Side-chain choices for a minibinder against TnpV

A tyrosine on a helix of the Bacillota protein TnpV lies against a cluster of hydrophobic side chains from an 82-residue minibinder. Around it, the target offers lysines, a leucine-rich loop and short strands. The structures and binding effects described here may be plausible, but all are computed and none is measured.

Target sequence: MTDTLFEQLGGTYTQTGDYLLPDLSLPAEKDNRPIGIWGQRRLRHLKQYHKAIYYNLLTSGKLHSHLADVEEQAQDLFYRLVKEYAEKEGITEQLKSTDQMKWVGKMSAIRNAATEIINRELIYT

Starting binder: MKLIKIPPEDYKVFILFIRLAQFENNKEYQKIVKKLYEILASLIVKGIPPEELKEEFYKKVEKELKKDKKFDKLYEIFKFFQ

Predicted complex (target, then binder):
Amino acid sequence: MTDTLFEQLGGTYTQTGDYLLPDLSLPAEKDNRPIGIWGQRRLRHLKQYHKAIYYNLLTSGKLHSHLADVEEQAQDLFYRLVKEYAEKEGITEQLKSTDQMKWVGKMSAIRNAATEIINRELIYT
Amino acid sequence: MKLIKIPPEDYKVFILFIRLAQFENNKEYQKIVKKLYEILASLIVKGIPPEELKEEFYKKVEKELKKDKKFDKLYEIFKFFQ
């Protein structure tokens, strides 16, 4: 038995005369993982530059899962990049205590560099 | 006697509007989706033949979406799938 996309998504029908009319609702997407700033940027990018992908994800009930996947991947990559770059530049808790403004400047530059990589590799693809 | 199923896949914008209303939790989109459903049911009650139903429905959908600027996004999507 081959179900339509509507039926695969949990859609149902109501009989009206000789017709089966689709009911006005579909079950919500089940993925409830939080969407943060990275997922929101991905959503904006899809809406603006990849409308066909956006509409396909929305109709298939996979949009939230995609955004959540991107959010988790971005958070993980951001954490790893910041940690690795700070280690390579020798940025320490000692620097923070002895020259706080220099420490802030170096960490800000590292976070900006990590953000550019995430944007290029996960968000604006 | 076999019942005639109205497959939403032949009415792709119907599925998309339902999902968009849900995803954005937009009360106005929920209202227009209900109205579009009532329009479809009305065409069926009038006896519009199945082979003409999609075109007649889409004509009325276009008219409804153009009536109010708050549906401009839905109208853009509707035209994208034309």

Each trial makes one substitution in the current lead, the best binder so far.

Problem 1. If we make Ile18→Phe in helix 1, do we lose affinity?

Solution. No, predicted affinity is kept. The ring touches target Leu24 and Leu26, as isoleucine does, but gives up Ser25. The extra bulk brings no clear benefit, so the starting binder remains the current lead.

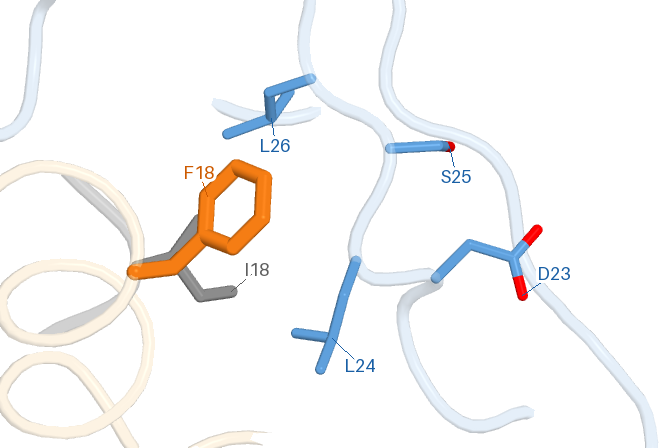
Ile18→Phe, with the old side chain gray, the new one orange, and target Leu24, Ser25 and Leu26 blue. In every panel, a dashed line is a polar contact in that particular model; the discussion ignores those that don't recur across predictions.

Problem 2. Suppose someone swaps in Ile15→Met in helix 1. Is that an upgrade for binding?

Solution. No, the prediction is more of a wash. Flexible methionine keeps the contacts with target Phe6 and Thr59 and reaches Leu26, while binder Phe23 loses target Leu43. Isoleucine stays.

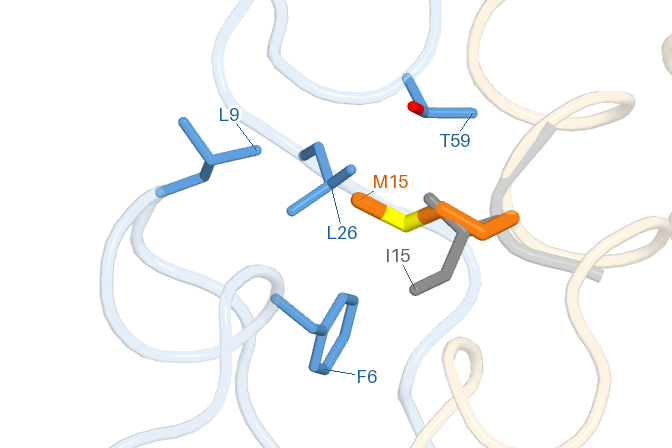
Ile15→Met with target Phe6, Leu26 and Thr59.

Problem 3. I need a binder at least as good as the current lead. Does Arg19→Met, in helix 1, clear that bar?

Solution. No, it is predicted to fall short. Arginine lies against target Leu26 and Leu58 and hydrogen-bonds to the Pro27 backbone. Methionine's side chain cannot donate that bond, a possible cause, although the variant cannot be placed reliably on the target.

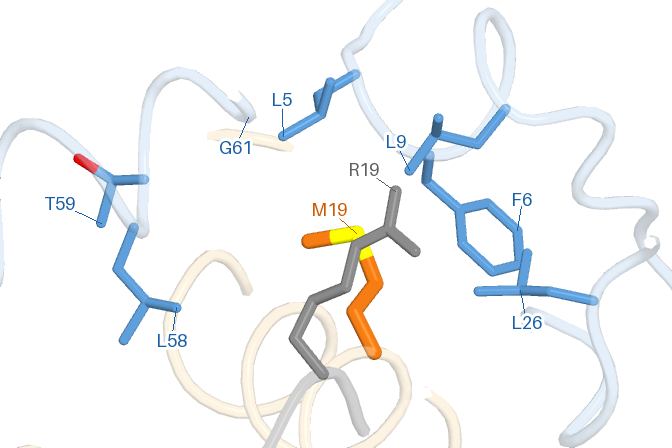
Arg19→Met with target Leu26, Leu58 and Thr59.

Problem 4. How does Arg19→Tyr fare compared with the current lead?

Solution. It is predicted to fare worse. Its position is uncertain, but a rigid ring may be unable to copy arginine's combination of leucine packing and a long reach to the target backbone.

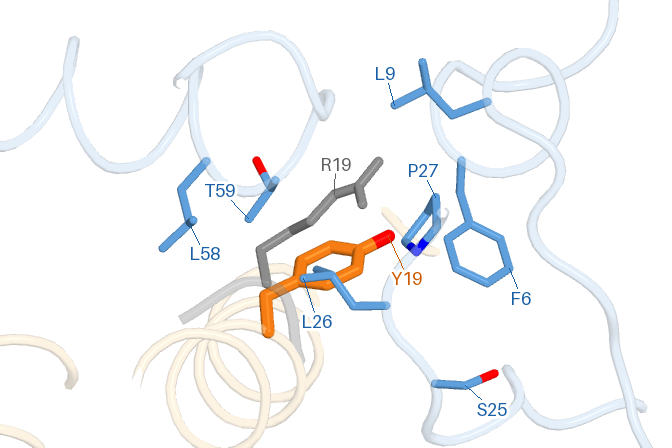
Arg19→Tyr with target Leu26, Pro27 and Leu58.

Problem 5. If we make Gln22→Val in helix 1, do we lose affinity?

Solution. Yes, predicted affinity falls. Glutamine hydrogen-bonds to the backbone of target Leu26, which valine's side chain cannot do. That may explain the drop, though there is no dependable model of the new contacts.

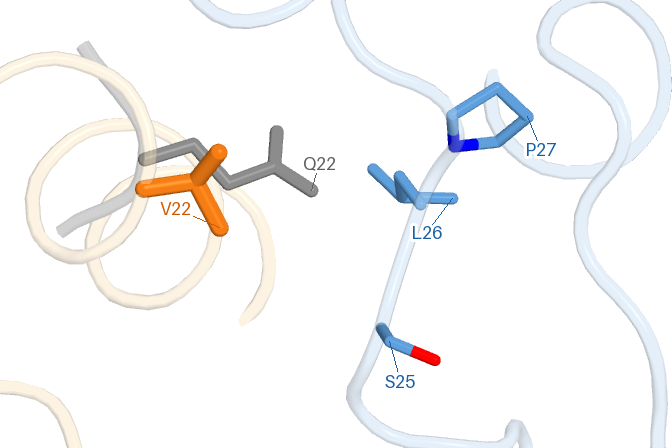
Gln22→Val with target Ser25, Leu26 and Pro27.

Problem 6. Suppose we swap in Arg19→Val. Is that an upgrade?

Solution. No, a predicted downgrade. How this variant sits is unresolved, but short, nonpolar valine presumably forfeits both arginine's reach and its bond to target Pro27.

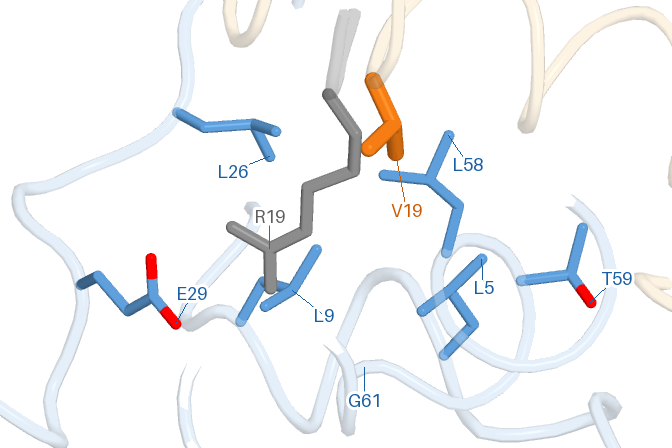
Arg19→Val with target Leu26, Leu58 and Thr59.

Problem 7. I need to at least match the current lead. Does Pro50→Lys, in helix 3, manage that?

Solution. Yes, it is a predicted match. Neither residue makes lasting contact with the target, which probably explains the tolerance. Proline stays.

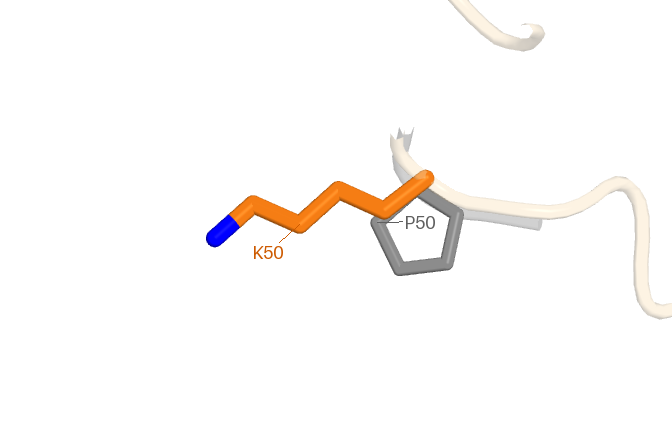
Pro50→Lys, with the old binder laid onto the new pose and no target residue near enough to draw.

Problem 8. Briefly, how does Arg19→Asp fare against the target?

Solution. Worse than the current lead, by prediction. No trustworthy arrangement emerges, but aspartate is short and negative, and seems ill suited to covering the target's leucines or bonding to its Pro27 carbonyl.

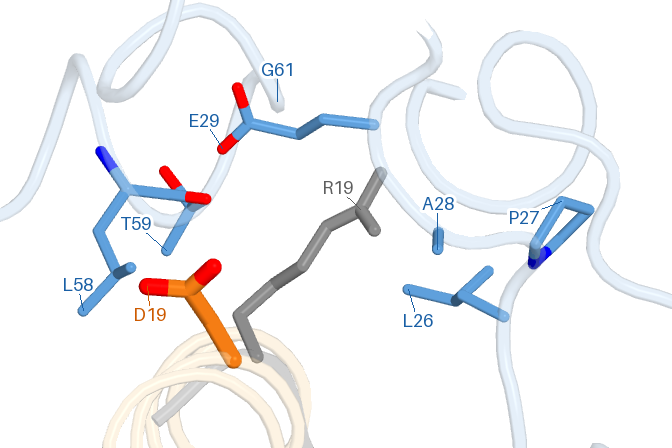
Arg19→Asp laid onto the earlier design's pose, with target Leu26, Pro27, Glu29 and Leu58.

Problem 9. If we make Leu16→Ala in helix 1, do we lose affinity?

Solution. No, we gain predicted affinity, and this becomes the current lead. Leucine presses against target Tyr55, Leu58 and Thr59, whereas alanine only grazes the last two. Binder Glu76 now meets target Lys51 and hydrogen-bonds to Tyr55, and binder Val33 reaches target Leu24, although binder Phe23 loses target Leu58. A smaller side chain may let the surrounding helices settle more comfortably.

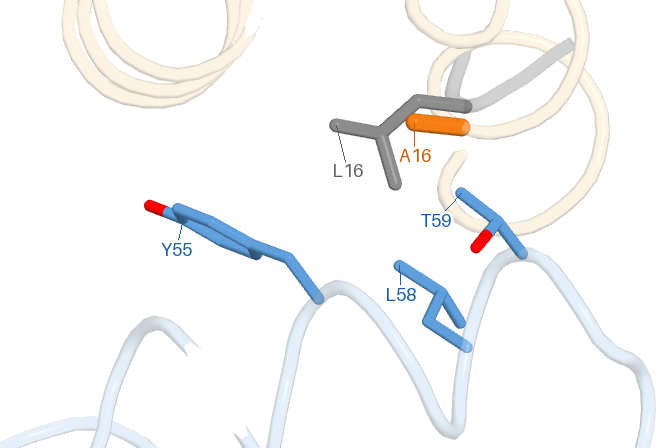
Leu16→Ala with target Tyr55, Leu58 and Thr59.

Problem 10. Suppose someone swaps in Lys73→Glu in helix 4. Is that an upgrade for binding?

Solution. Yes, a predicted upgrade, and it is carried forward. The old lysine puts a positive charge near target Lys47. Glutamate turns that likely repulsion into a salt bridge and adds a hydrogen bond to target Tyr54.

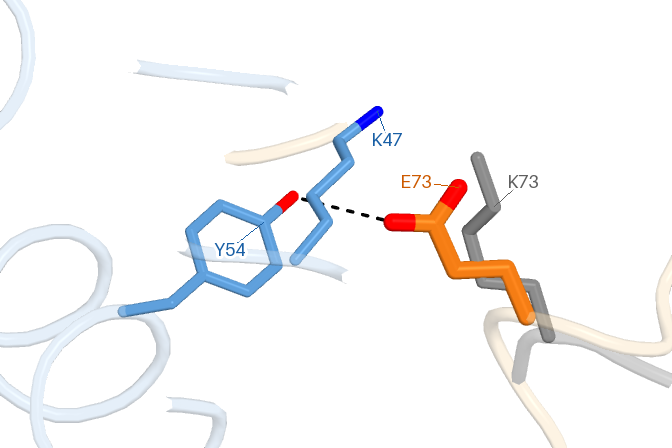
Lys73→Glu with target Lys47 and Tyr54.

Problem 11. I need a binder no worse than the current lead. Does Phe81→Ala, in helix 4, qualify?

Solution. No, it falls short in the prediction. Phenylalanine covers target Tyr55 and Thr59, while alanine keeps only Tyr55. The ring apparently supplies packing that a methyl group cannot.

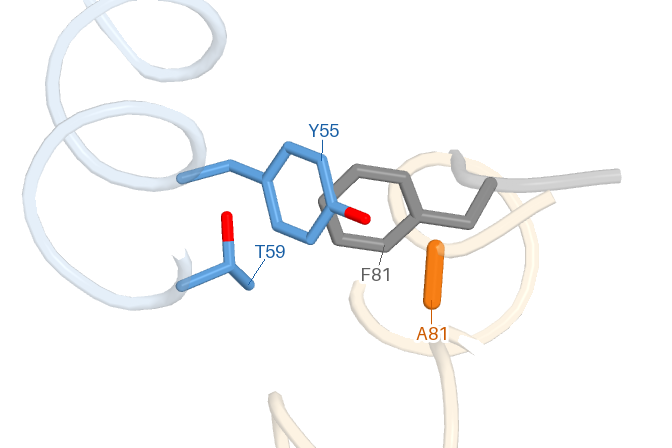
Phe81→Ala with target Tyr55 and Thr59.

Problem 12. How does Ile4→Val, in the N-terminal loop, compare with the current lead?

Solution. It is predicted to fare about equally. Both branched residues rest on target Tyr19 and make backbone hydrogen bonds with Asp18 and Leu20, so the extra carbon seems to matter little. Isoleucine stays.

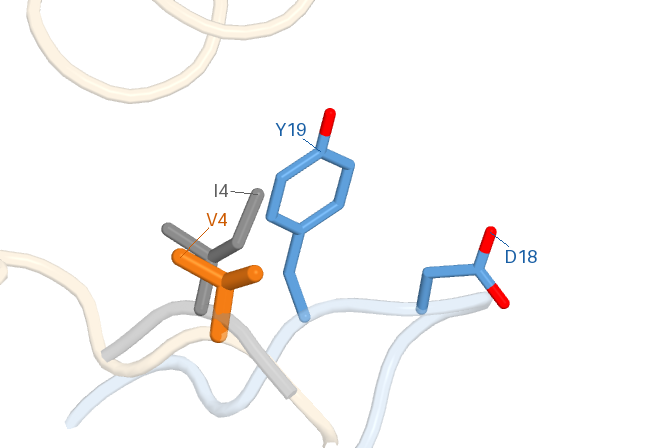
Ile4→Val with target Asp18 and Tyr19.

Problem 13. If we make Ile15→Phe, do we lose affinity?

Solution. Yes, computed affinity falls. In the current lead, isoleucine touches target Leu5, Phe6 and Thr59, but the ring retains only Phe6. Since methionine is tolerated in the starting binder, the difficulty is probably the ring's rigid bulk.

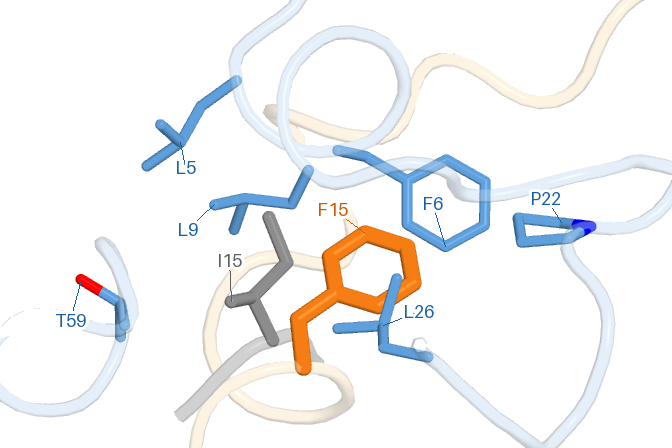
Ile15→Phe with target Leu5, Phe6 and Thr59.

Problem 14. Suppose we swap in Lys5→Pro in the N-terminal loop. Is that an upgrade?

Solution. Yes, a predicted upgrade, giving a new current lead. Lysine's salt bridge with target Glu7 and its contacts with Tyr13 and Leu20 give way to proline resting on Tyr19. Binder Ile4 also loses its backbone bonds to the target. These contacts do not explain the gain, though proline may usefully stiffen the loop.

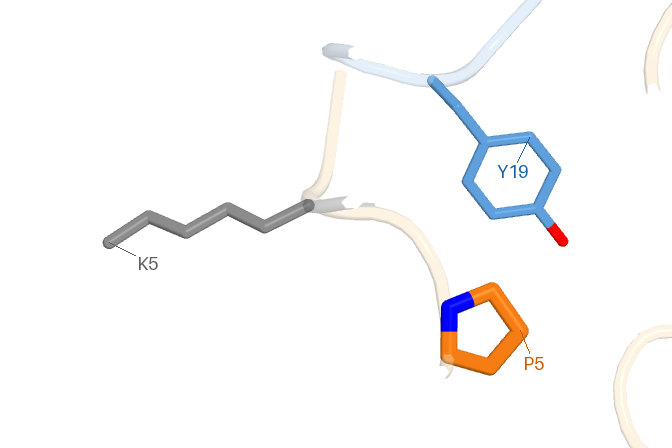
Lys5→Pro with target Tyr19, the old binder laid onto the new pose.

Problem 15. The bar is still the current lead. Does Glu76→Tyr, in helix 4, clear it?

Solution. No, it is predicted to fall far short. Glutamate forms a salt bridge with target Lys51, whereas tyrosine merely brushes target Tyr55. Giving up a charge pair for so little packing probably accounts for the large drop.

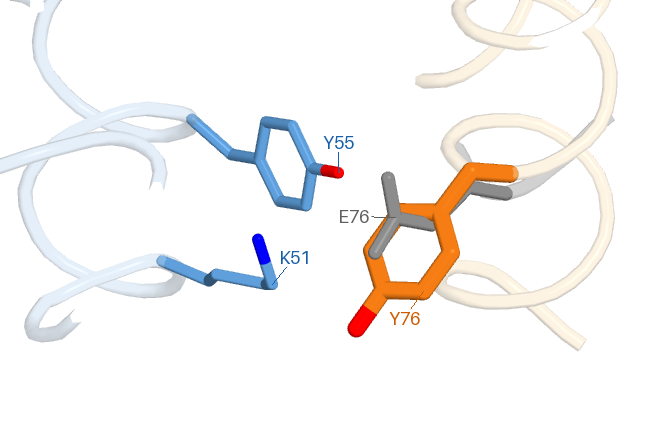
Glu76→Tyr with target Lys51 and Tyr55.

Problem 16. How does Ile44→Val, in helix 2, fare beside the current lead?

Solution. About equally, by prediction. Valine holds on to target Tyr19 and exchanges Leu21 for Thr16, apparently an even trade. Isoleucine stays.

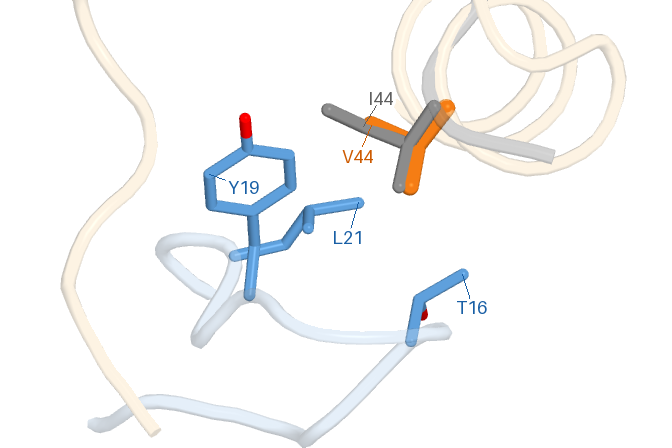
Ile44→Val with target Thr16, Tyr19 and Leu21.

Problem 17. If we make Tyr11→Glu in helix 1, do we lose affinity?

Solution. No, predicted affinity rises, and the substitution is kept. Tyrosine lies against target Phe6 and Pro22. Glutamate hydrogen-bonds to target Thr4 and to the backbone of Leu5 and Phe6, while also packing against those two. It probably caps the start of that target helix, where free backbone NH groups suit a carboxylate. Binder Ile4 also regains its backbone bond with target Leu20, though binder Glu73 loses its bond to target Tyr54.

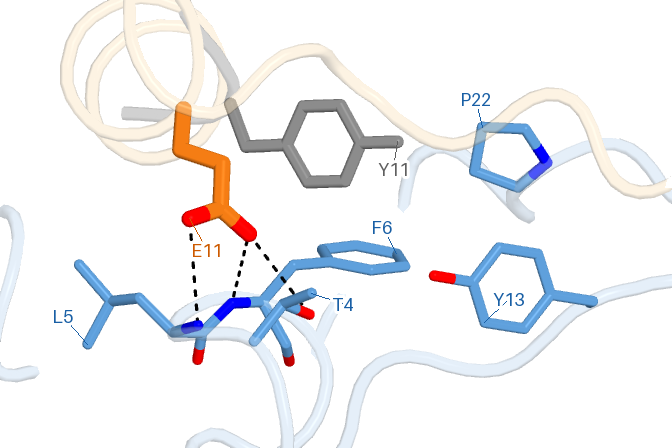
Tyr11→Glu with target Thr4, Leu5, Phe6 and Pro22.

The best design combines Leu16→Ala, Lys73→Glu, Lys5→Pro and Tyr11→Glu. It is predicted to bind far better than the start, with a confidently modelled interface.

Final binder: MKLIPIPPEDEKVFIAFIRLAQFENNKEYQKIVKKLYEILASLIVKGIPPEELKEEFYKKVEKELKKDKKFDELYEIFKFFQ

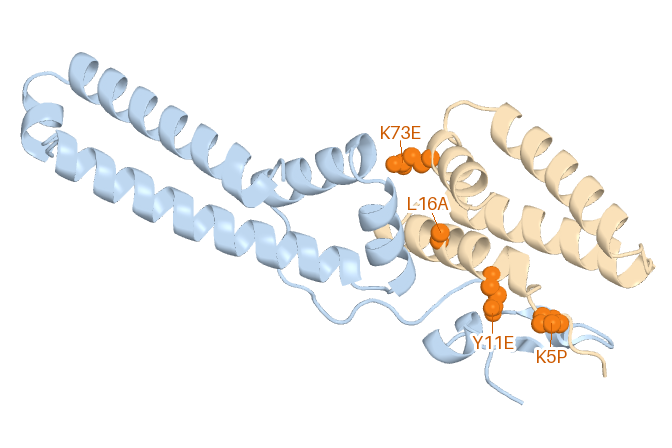
The final complex, with the target pale blue, the binder pale orange and the changed side chains as orange spheres.

Against this target, the predictions favor well-placed acidic side chains on the binder: Glu73 and Glu76 opposite target Lys47 and Lys51, and Glu11 at the start of the target's first helix. They also favor long hydrogen-bond donors, Arg19 and Gln22, reaching the target backbone at Pro27 and Leu26.

For packing, they favor a large ring at binder position 81 against target Tyr55, a small residue at 16, and a nonaromatic hydrophobic one at 15, along with proline in the loop at 5. Binder positions 4, 18 and 44 accept the hydrophobic alternatives tried, and 50 accepts lysine. The predictions argue against a positive charge at 73, aromatic rings at 15 or 76, and replacements that remove the side-chain hydrogen bonds at 19 and 22.